User: What surface does this minibinder cover on its target, a globin from the Terrabacteria group?

Target: MDPVGLVYKAIGSDEPFYRLVEHFYAGVEKDPILRPLYPEDLAPGKEHLALFLIQRTGGRQTYSEQRGHPRMRQRHMPFKIGRKERDAWIKNMDAALDAVPEFAPHAQTMREFFDSFATFMINQPE

Starting binder: SEEEREEVKEKLREFLRAAQAGDKKAMDDAMKYLREAAKANGKEEGAEDILKFYDEAADEEGGVLSLDDVFIIIMHILYLLGLN

Modelled complex:
């Protein structure tokens, strides 16, 4: 059984996912640890993350059907992700989960899912 | 296939390292391997979706990936292949 894959049906709509992502990115914008890891324009990332979370939690396959987004021609700056960046990411996502009431019954499930990502990021050499 | 699982996870770590370094060629190479692994496991449609997202987010001529774009690619592949 995939408990993450059941969250969308329990919530019942797309809108709470967009609110979750808006809260998360509002935190990112103000976080001096995370902000340098993101492009100047945050709008495409918000859309991508919302659509991915909807699909991952059992919603429509809209992420797989999304339209293209504007391409950036700037060089990608190298970045390092370690414990500090992981902790900041999780802190901002935890705050976002707390801010959207529809996620309250699913908070543990979603936190465990996001923790698996954070653990994967730390498990790098050097 | 525990060995296959660990190979996929290691390739995903290579993708992450390449993204952190801004090494587009290494990112493309890792994604090519992951595409083939997904097809070999009967997940061709899911692999096409991830590739479309990757191509749209990281154009060879200068696309920019956010940390979350990298997260989406990694977690999507882990889920697609039953490794999360």
């Amino acid at each position: 059984m995939d408990p993450v894959g059941l969250v969308y049906k329990a919530i019942g709509s797309d809108e709470p996912f967009y609110r979750l992502v808006e809260h998360f990115y509002a935190g990112v914008e103000k976080d001096p640890i995370l902000r340098p890891l993101y492009p100047e324009d945050l709008a495409p990332g918000k859309e991508h993350l919302a659509l991915f979370l909807i699909q991952r939690t059992g919603g429509r396959q809209t992420y797989s059907e999304q339209r293209g987004h504007p391409r950036m021609r700037q060089r990608h700056m190298p970045f390092k992700i370690g414990r500090k960046e992981r902790d900041a990411w999780i802190k901002n996502m935890d705050a976002a989960l707390d801010a959207v009431p529809e996620f309250a019954p699913h908070a543990q499930t979603m936190r465990e899912f996001f923790d698996s990502f954070a653990t994967f990021m730390i498990n790098q050499p050097e | 296939s525990e060995e296959e699982r660990e190979e996929v996870k290691e390739k995903l770590r290579e993708f992450l390292r390449a993204a952190q370094a801004g090494d587009k060629k290494a990112m493309d190479d890792a994604m090519k391997y992951l595409r083939e692994a997904a097809k070999a496991n009967g997940k061709e449609e899911g692999a096409e979706d991830i590739l479309k997202f990757y191509d749209e987010a990281a154009d060879e001529e200068g696309g920019v990936l956010s940390l979350d774009d990298v997260f989406i690619i990694i977690m999507h592949i882990l889920y697609l292949l039953g490794l999360n």

Advisor: It covers a largely hydrophobic surface of helices and loops, including target Y38, H48, F52, Y63, F79, F117 and F120. The binder uses mainly helix 4, supported by helices 1 and 3. All structures and outcomes here are predictions, with no affinity measurements behind them.

User: The first step changes F to L at position 53 and L to S at 67. What happens?

Advisor: Binder F53, in helix 3, rests on target H48 and Y63, and L67, in helix 4, on target L37, Y38, I81 and W89. The mutant is predicted to bind worse, so the start remains the working design. Its placement is too uncertain to assign contacts, though lost hydrophobic bulk is a plausible cause.

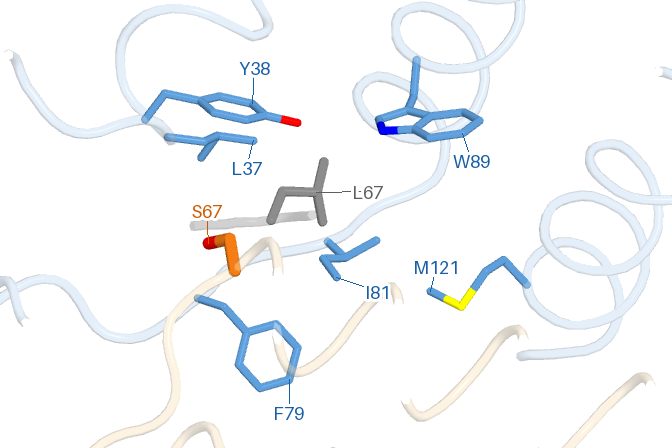
L67S, with the old side chain gray, the new one orange, and target residues including L37, Y38, I81 and W89 blue. In every panel, a dashed line is a polar contact in that particular model; the description keeps to bonds found in a majority of the models.

User: What about E to D at position 61 and V to L at 64?

Advisor: Both are loop residues: E61 grazes target R73, and V64 grazes target Q74 and H76. Predicted binding is essentially unchanged, and neither mutation is kept. D61 brushes target R75 and L64 settles against target H76, apparently adding little.

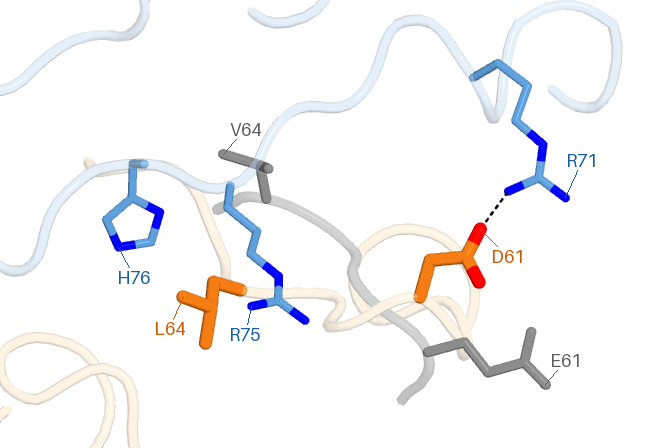
V64L and E61D near target R71, R75 and H76, with the old binder laid onto the new pose.

User: And E to N at position 61 with V to T at 70?

Advisor: E61 only skims target R73, and V70, in helix 4, has no lasting partner. This pair is predicted to bind more tightly and enters the working design. T70 lies against target F79, while N61 makes no stable contact. Binder F71 gains target I81, though D69 loses its hydrogen bond to target H48. Threonine may suit a partly exposed edge, but either mutation could be responsible.

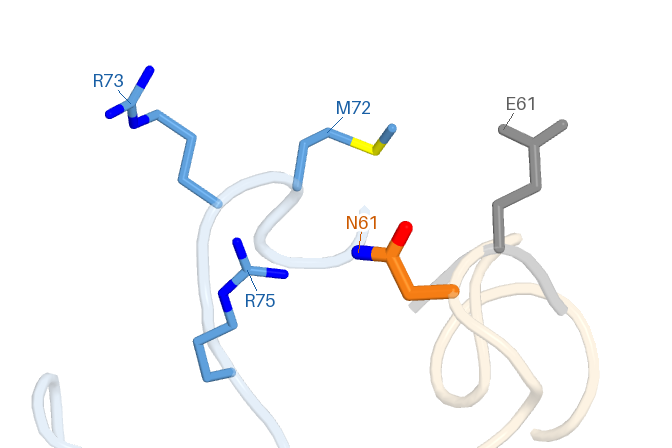
E61N beside target M72, R73 and R75.

User: What follows from E to S at position 60 and L to F at 65?

Advisor: In the binder's loop, E60 has no regular contact and L65 lightly touches target M77 and F79. Predicted binding is weaker, so both mutations are dropped. S60 stays free, F65 meets target H76, and the binder shifts. Hydrogen bonds form, but helix 4 loses packing on target P39, Y63 and F117, which may outweigh them.

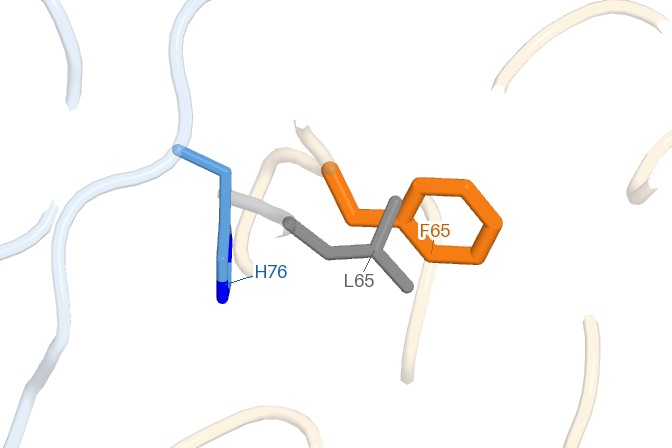
L65F next to target H76.

User: How about L to I at position 67 and H to F at 76?

Advisor: In helix 4, L67 now touches target L37, Y38, F79 and I81, and binder H76 touches target F52 and Y63. Predicted binding is improved, and both mutations carry forward. I67 keeps the same partners, F76 lies on target F52, and binder I72 regains that ring too. A less polar cover for F52 may help, though the mutations' effects cannot be separated.

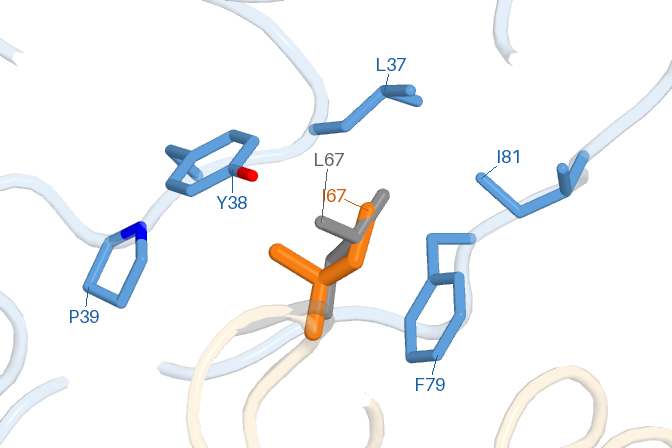
L67I among target L37, Y38, P39, F79 and I81.

User: Suppose I changes to Y at position 50 and I to L at 72?

Advisor: I50, in helix 3, has no persistent contact, whereas I72, in helix 4, nestles among target H48, L49, F52 and Y63. The result is predicted to bind far worse and is discarded. Y50 reaches target Q55 and R56, hydrogen bonding to the Q55 backbone, while L72 keeps only L49 and F52. The binder shifts, perhaps to accommodate the tyrosine.

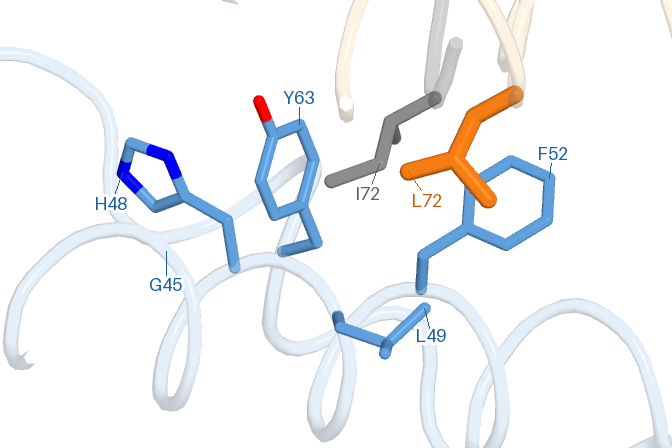
I72L with target H48, L49, F52 and Y63.

User: What about L to M at position 12 and I to S at 72?

Advisor: L12, in helix 1, leans on target F120, and I72 fills the patch around target F52. Predicted binding is much weaker, so the working design stands. M12 still meets F120, but S72 merely grazes target H48. Small, polar serine probably leaves that patch unfilled.

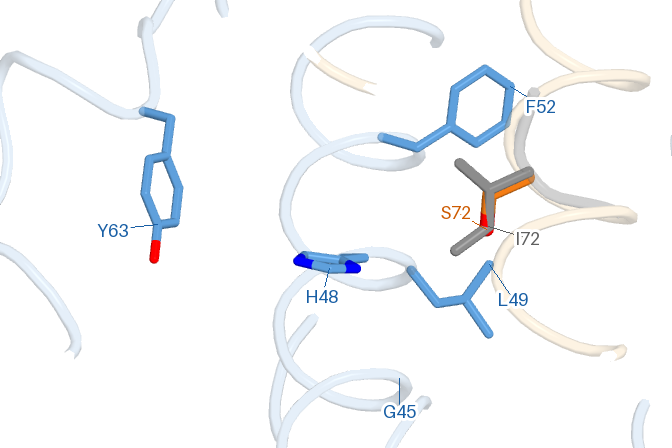
I72S facing target H48, L49, F52 and Y63.

User: And Q to W at position 20 with A to M at 21?

Advisor: In helix 1, Q20 packs against target F79 and I81 and hydrogen bonds to their backbones, while A21 brushes target P78. The step is predicted to be deleterious and is not kept. W20 touches target F79, I81 and Q124 without those bonds, and M21 finds no steady partner. The added bulk seems a poor trade for backbone pairing.

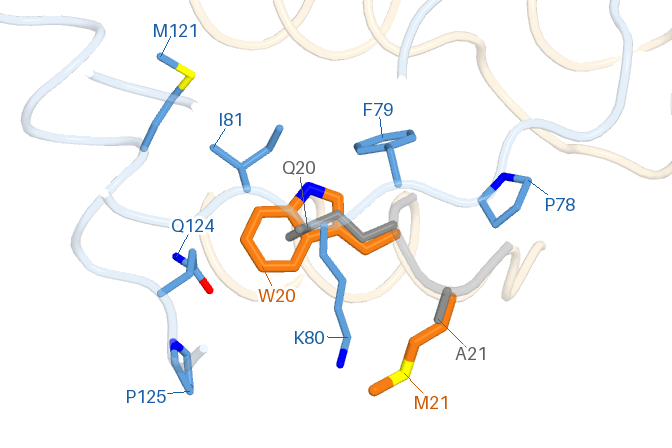
Q20W and A21M near target P78, F79, I81 and Q124.

User: What do L to N at position 12 and E to M at 60 do?

Advisor: L12 sits on target F120, and E60 now skirts the target loop from P70 to R73. Predicted binding is reduced, and neither mutation stays. N12 retains F120, while M60 touches target P44 and H48 and pairs backbones with target Q74. Polar asparagine may cover F120 poorly, although binder I72 also loses target Y63.

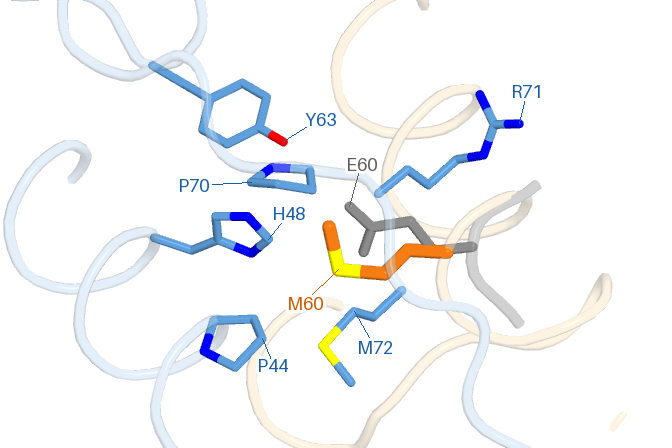
E60M with target P44, H48, Y63 and P70 to M72.

User: How do F to L at position 53 and Y to L at 79 fare?

Advisor: F53 currently spans target Y63, S64 and R67, and Y79, in helix 4, rests on target R56. This variant is predicted to bind much more weakly and is set aside. L53 keeps only Y63, while L79 touches target F52 and R56. Losing broad aromatic surfaces likely costs more than a new salt bridge from binder E60 to target R67 returns.

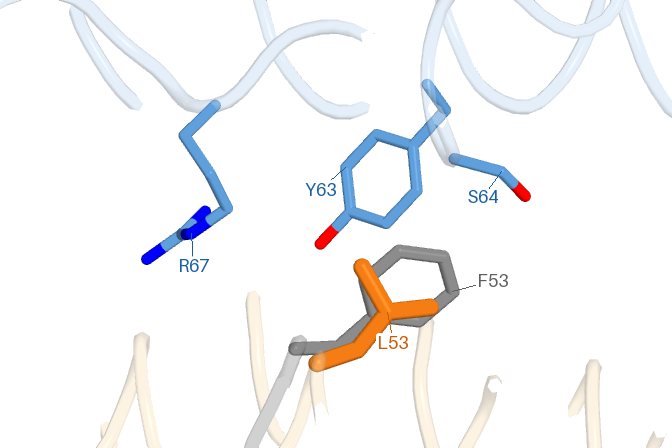
F53L beside target Y63, S64 and R67.

User: What about S to G at position 1 and I to L at 72?

Advisor: S1, at the binder's tip, has no stable contact, and I72 touches target H48, L49, F52 and Y63. The mutant is predicted to bind better and becomes the working design. G1 remains free, and L72 holds all those partners except Y63. Binder D69 gains a salt bridge to target R71, and Y79 reaches target F52. Leucine may seat the helix better, though glycine's share is unknown. This points to I50Y as the likelier problem in the earlier pairing with I72L.

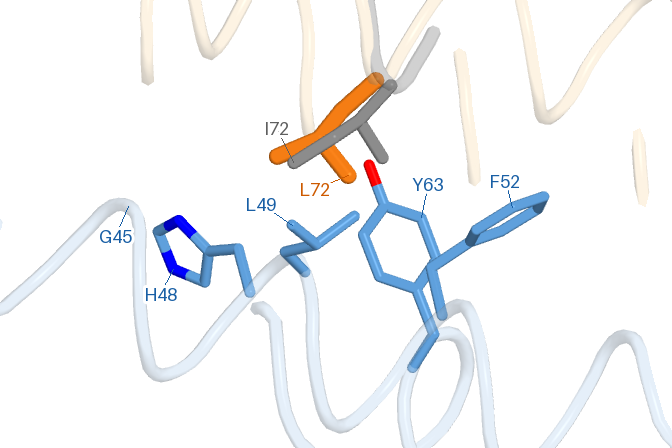
I72L amid target G45, H48, L49, F52 and Y63.

User: And I to Y at position 50 with L to F at 65?

Advisor: I50 now just reaches target Y63, and L65 skims target H76 and F79. Predicted binding is greatly reduced, so neither is adopted. Y50 has no consistent partner, while F65 lies on target M72 and R75 and pairs backbones with target H76. Binder Q20 loses target I81 and F53 loses target H48, suggesting that the larger rings disturb existing contacts.

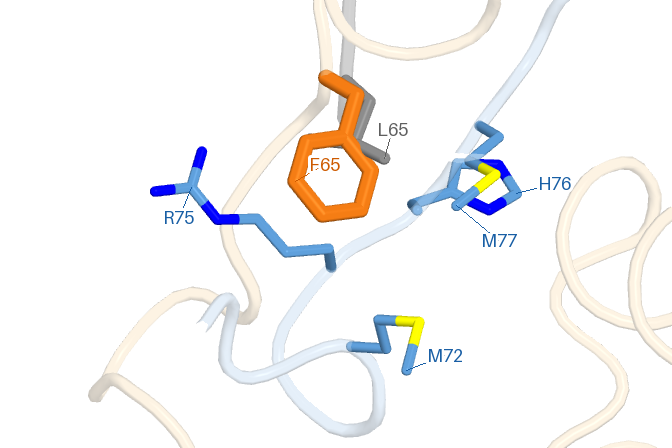
L65F near target M72, R75, H76 and M77.

User: What if I to Y at position 50 comes with D to E at 68?

Advisor: I50 grazes target Y63, while D68, in helix 4, hydrogen bonds to target Y25 and sits against Y38 and P39. The pair is predicted to be strongly deleterious and is dropped. Y50 hydrogen bonds to Y63 and touches target R67, and E68 keeps aspartate's partners. Binder F53 loses target H48 and S66 loses target P39, but the contacts hardly explain so large a drop.

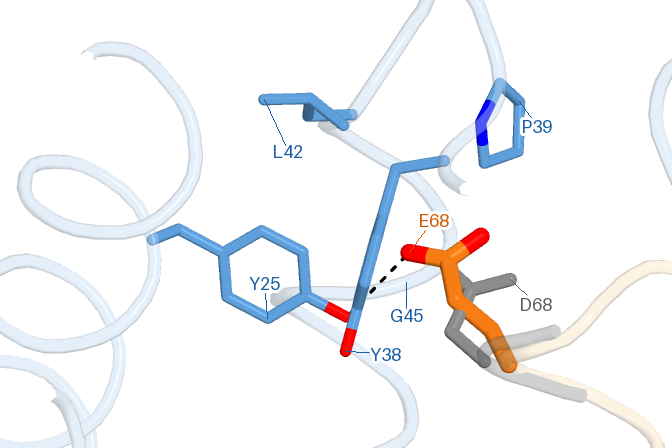
D68E with target Y25, Y38 and P39.

User: How about D to E at both positions 59 and 68?

Advisor: Loop residue D59 forms a salt bridge with target R73, and D68 engages target Y25, Y38 and P39. This design is predicted to bind more weakly, leaving the working design as it is. E59 loses the bridge. E68 holds its partners, but binder S66 again leaves P39. The longer acids may not match the spacing.

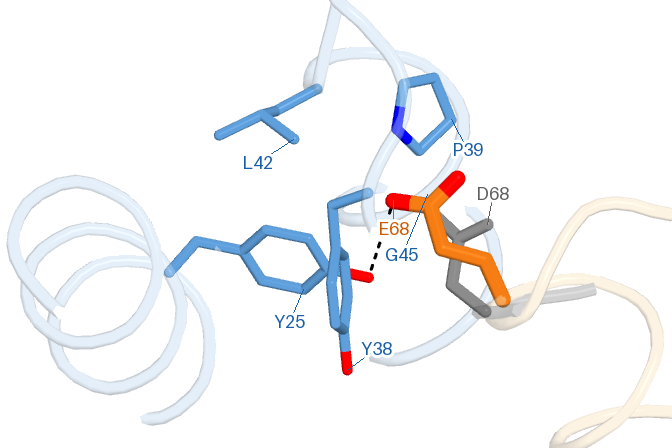
D68E beside target Y25, Y38, P39 and G45.

User: What comes of L to Y at position 78 and Y to H at 79?

Advisor: In helix 4, L78 brushes target F117 and F120, and Y79 lies across target F52 and R56. Predicted binding is far weaker, and both are rejected. Y78 rests on F120, and H79 hydrogen bonds to R56 but gives up F52. Binder N84 also loses contacts with target R56, F113 and S116, so this end of the binder may be loosened.

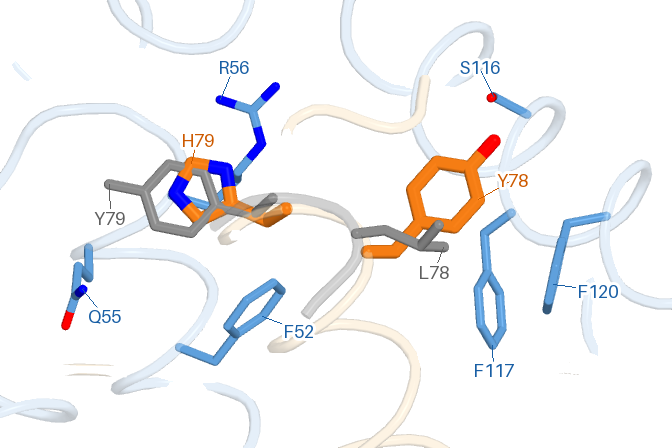
Y79H and L78Y near target F52, R56, F117 and F120.

User: And L to F at position 65 with D to E at 68?

Advisor: L65 lightly touches target H76 and F79, and D68 meets target Y25, Y38 and P39. The combination is predicted to bind much worse and is not retained. F65 makes only glancing contacts. E68 keeps the Y25 hydrogen bond but trades Y38 and P39 for target G45. Extra bulk may unsettle the start of helix 4.

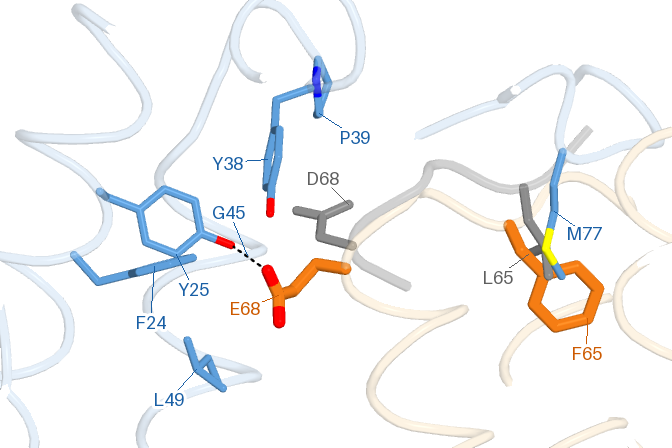
D68E and L65F with target Y25, Y38, P39, G45 and M77.

User: Which design is best overall?

Advisor: The one carrying S1G, E61N, L67I, V70T, I72L and H76F, which is predicted to bind far better than the start, with a confidently modelled interface.

Its sequence: GEEEREEVKEKLREFLRAAQAGDKKAMDDAMKYLREAAKANGKEEGAEDILKFYDEAADENGGVLSIDDTFLIIMFILYLLGLN

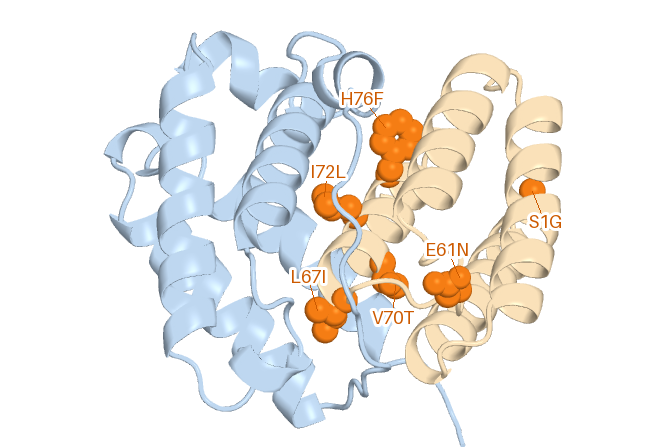
The whole final complex, with the target pale blue, the binder pale orange, and side chains that differ from the start as orange spheres.

User: What does this target want from a binder?

Advisor: The predictions favor a hydrophobic face on helix 4: aliphatic I67 against target L37, Y38, F79 and I81, aromatic F71 against target W89 and F117, and L72, M75, F76 and Y79 around target F52. Alongside it, binder L12 covers target F120 and aromatic F53 covers target Y63.

They also favor well-placed polar groups: Q20 bonding to the target backbone, short D68 to target Y25, and D49, D59 and D69 pairing with target R67, R73 and R71, respectively.

They disfavor designs with serine at binder position 67 or 72, smaller residues at 53 or 79, glutamate at 68, or large rings at 20, 50 or 65, even when new contacts appear. Since the mutations come in pairs, each single-position preference remains an inference.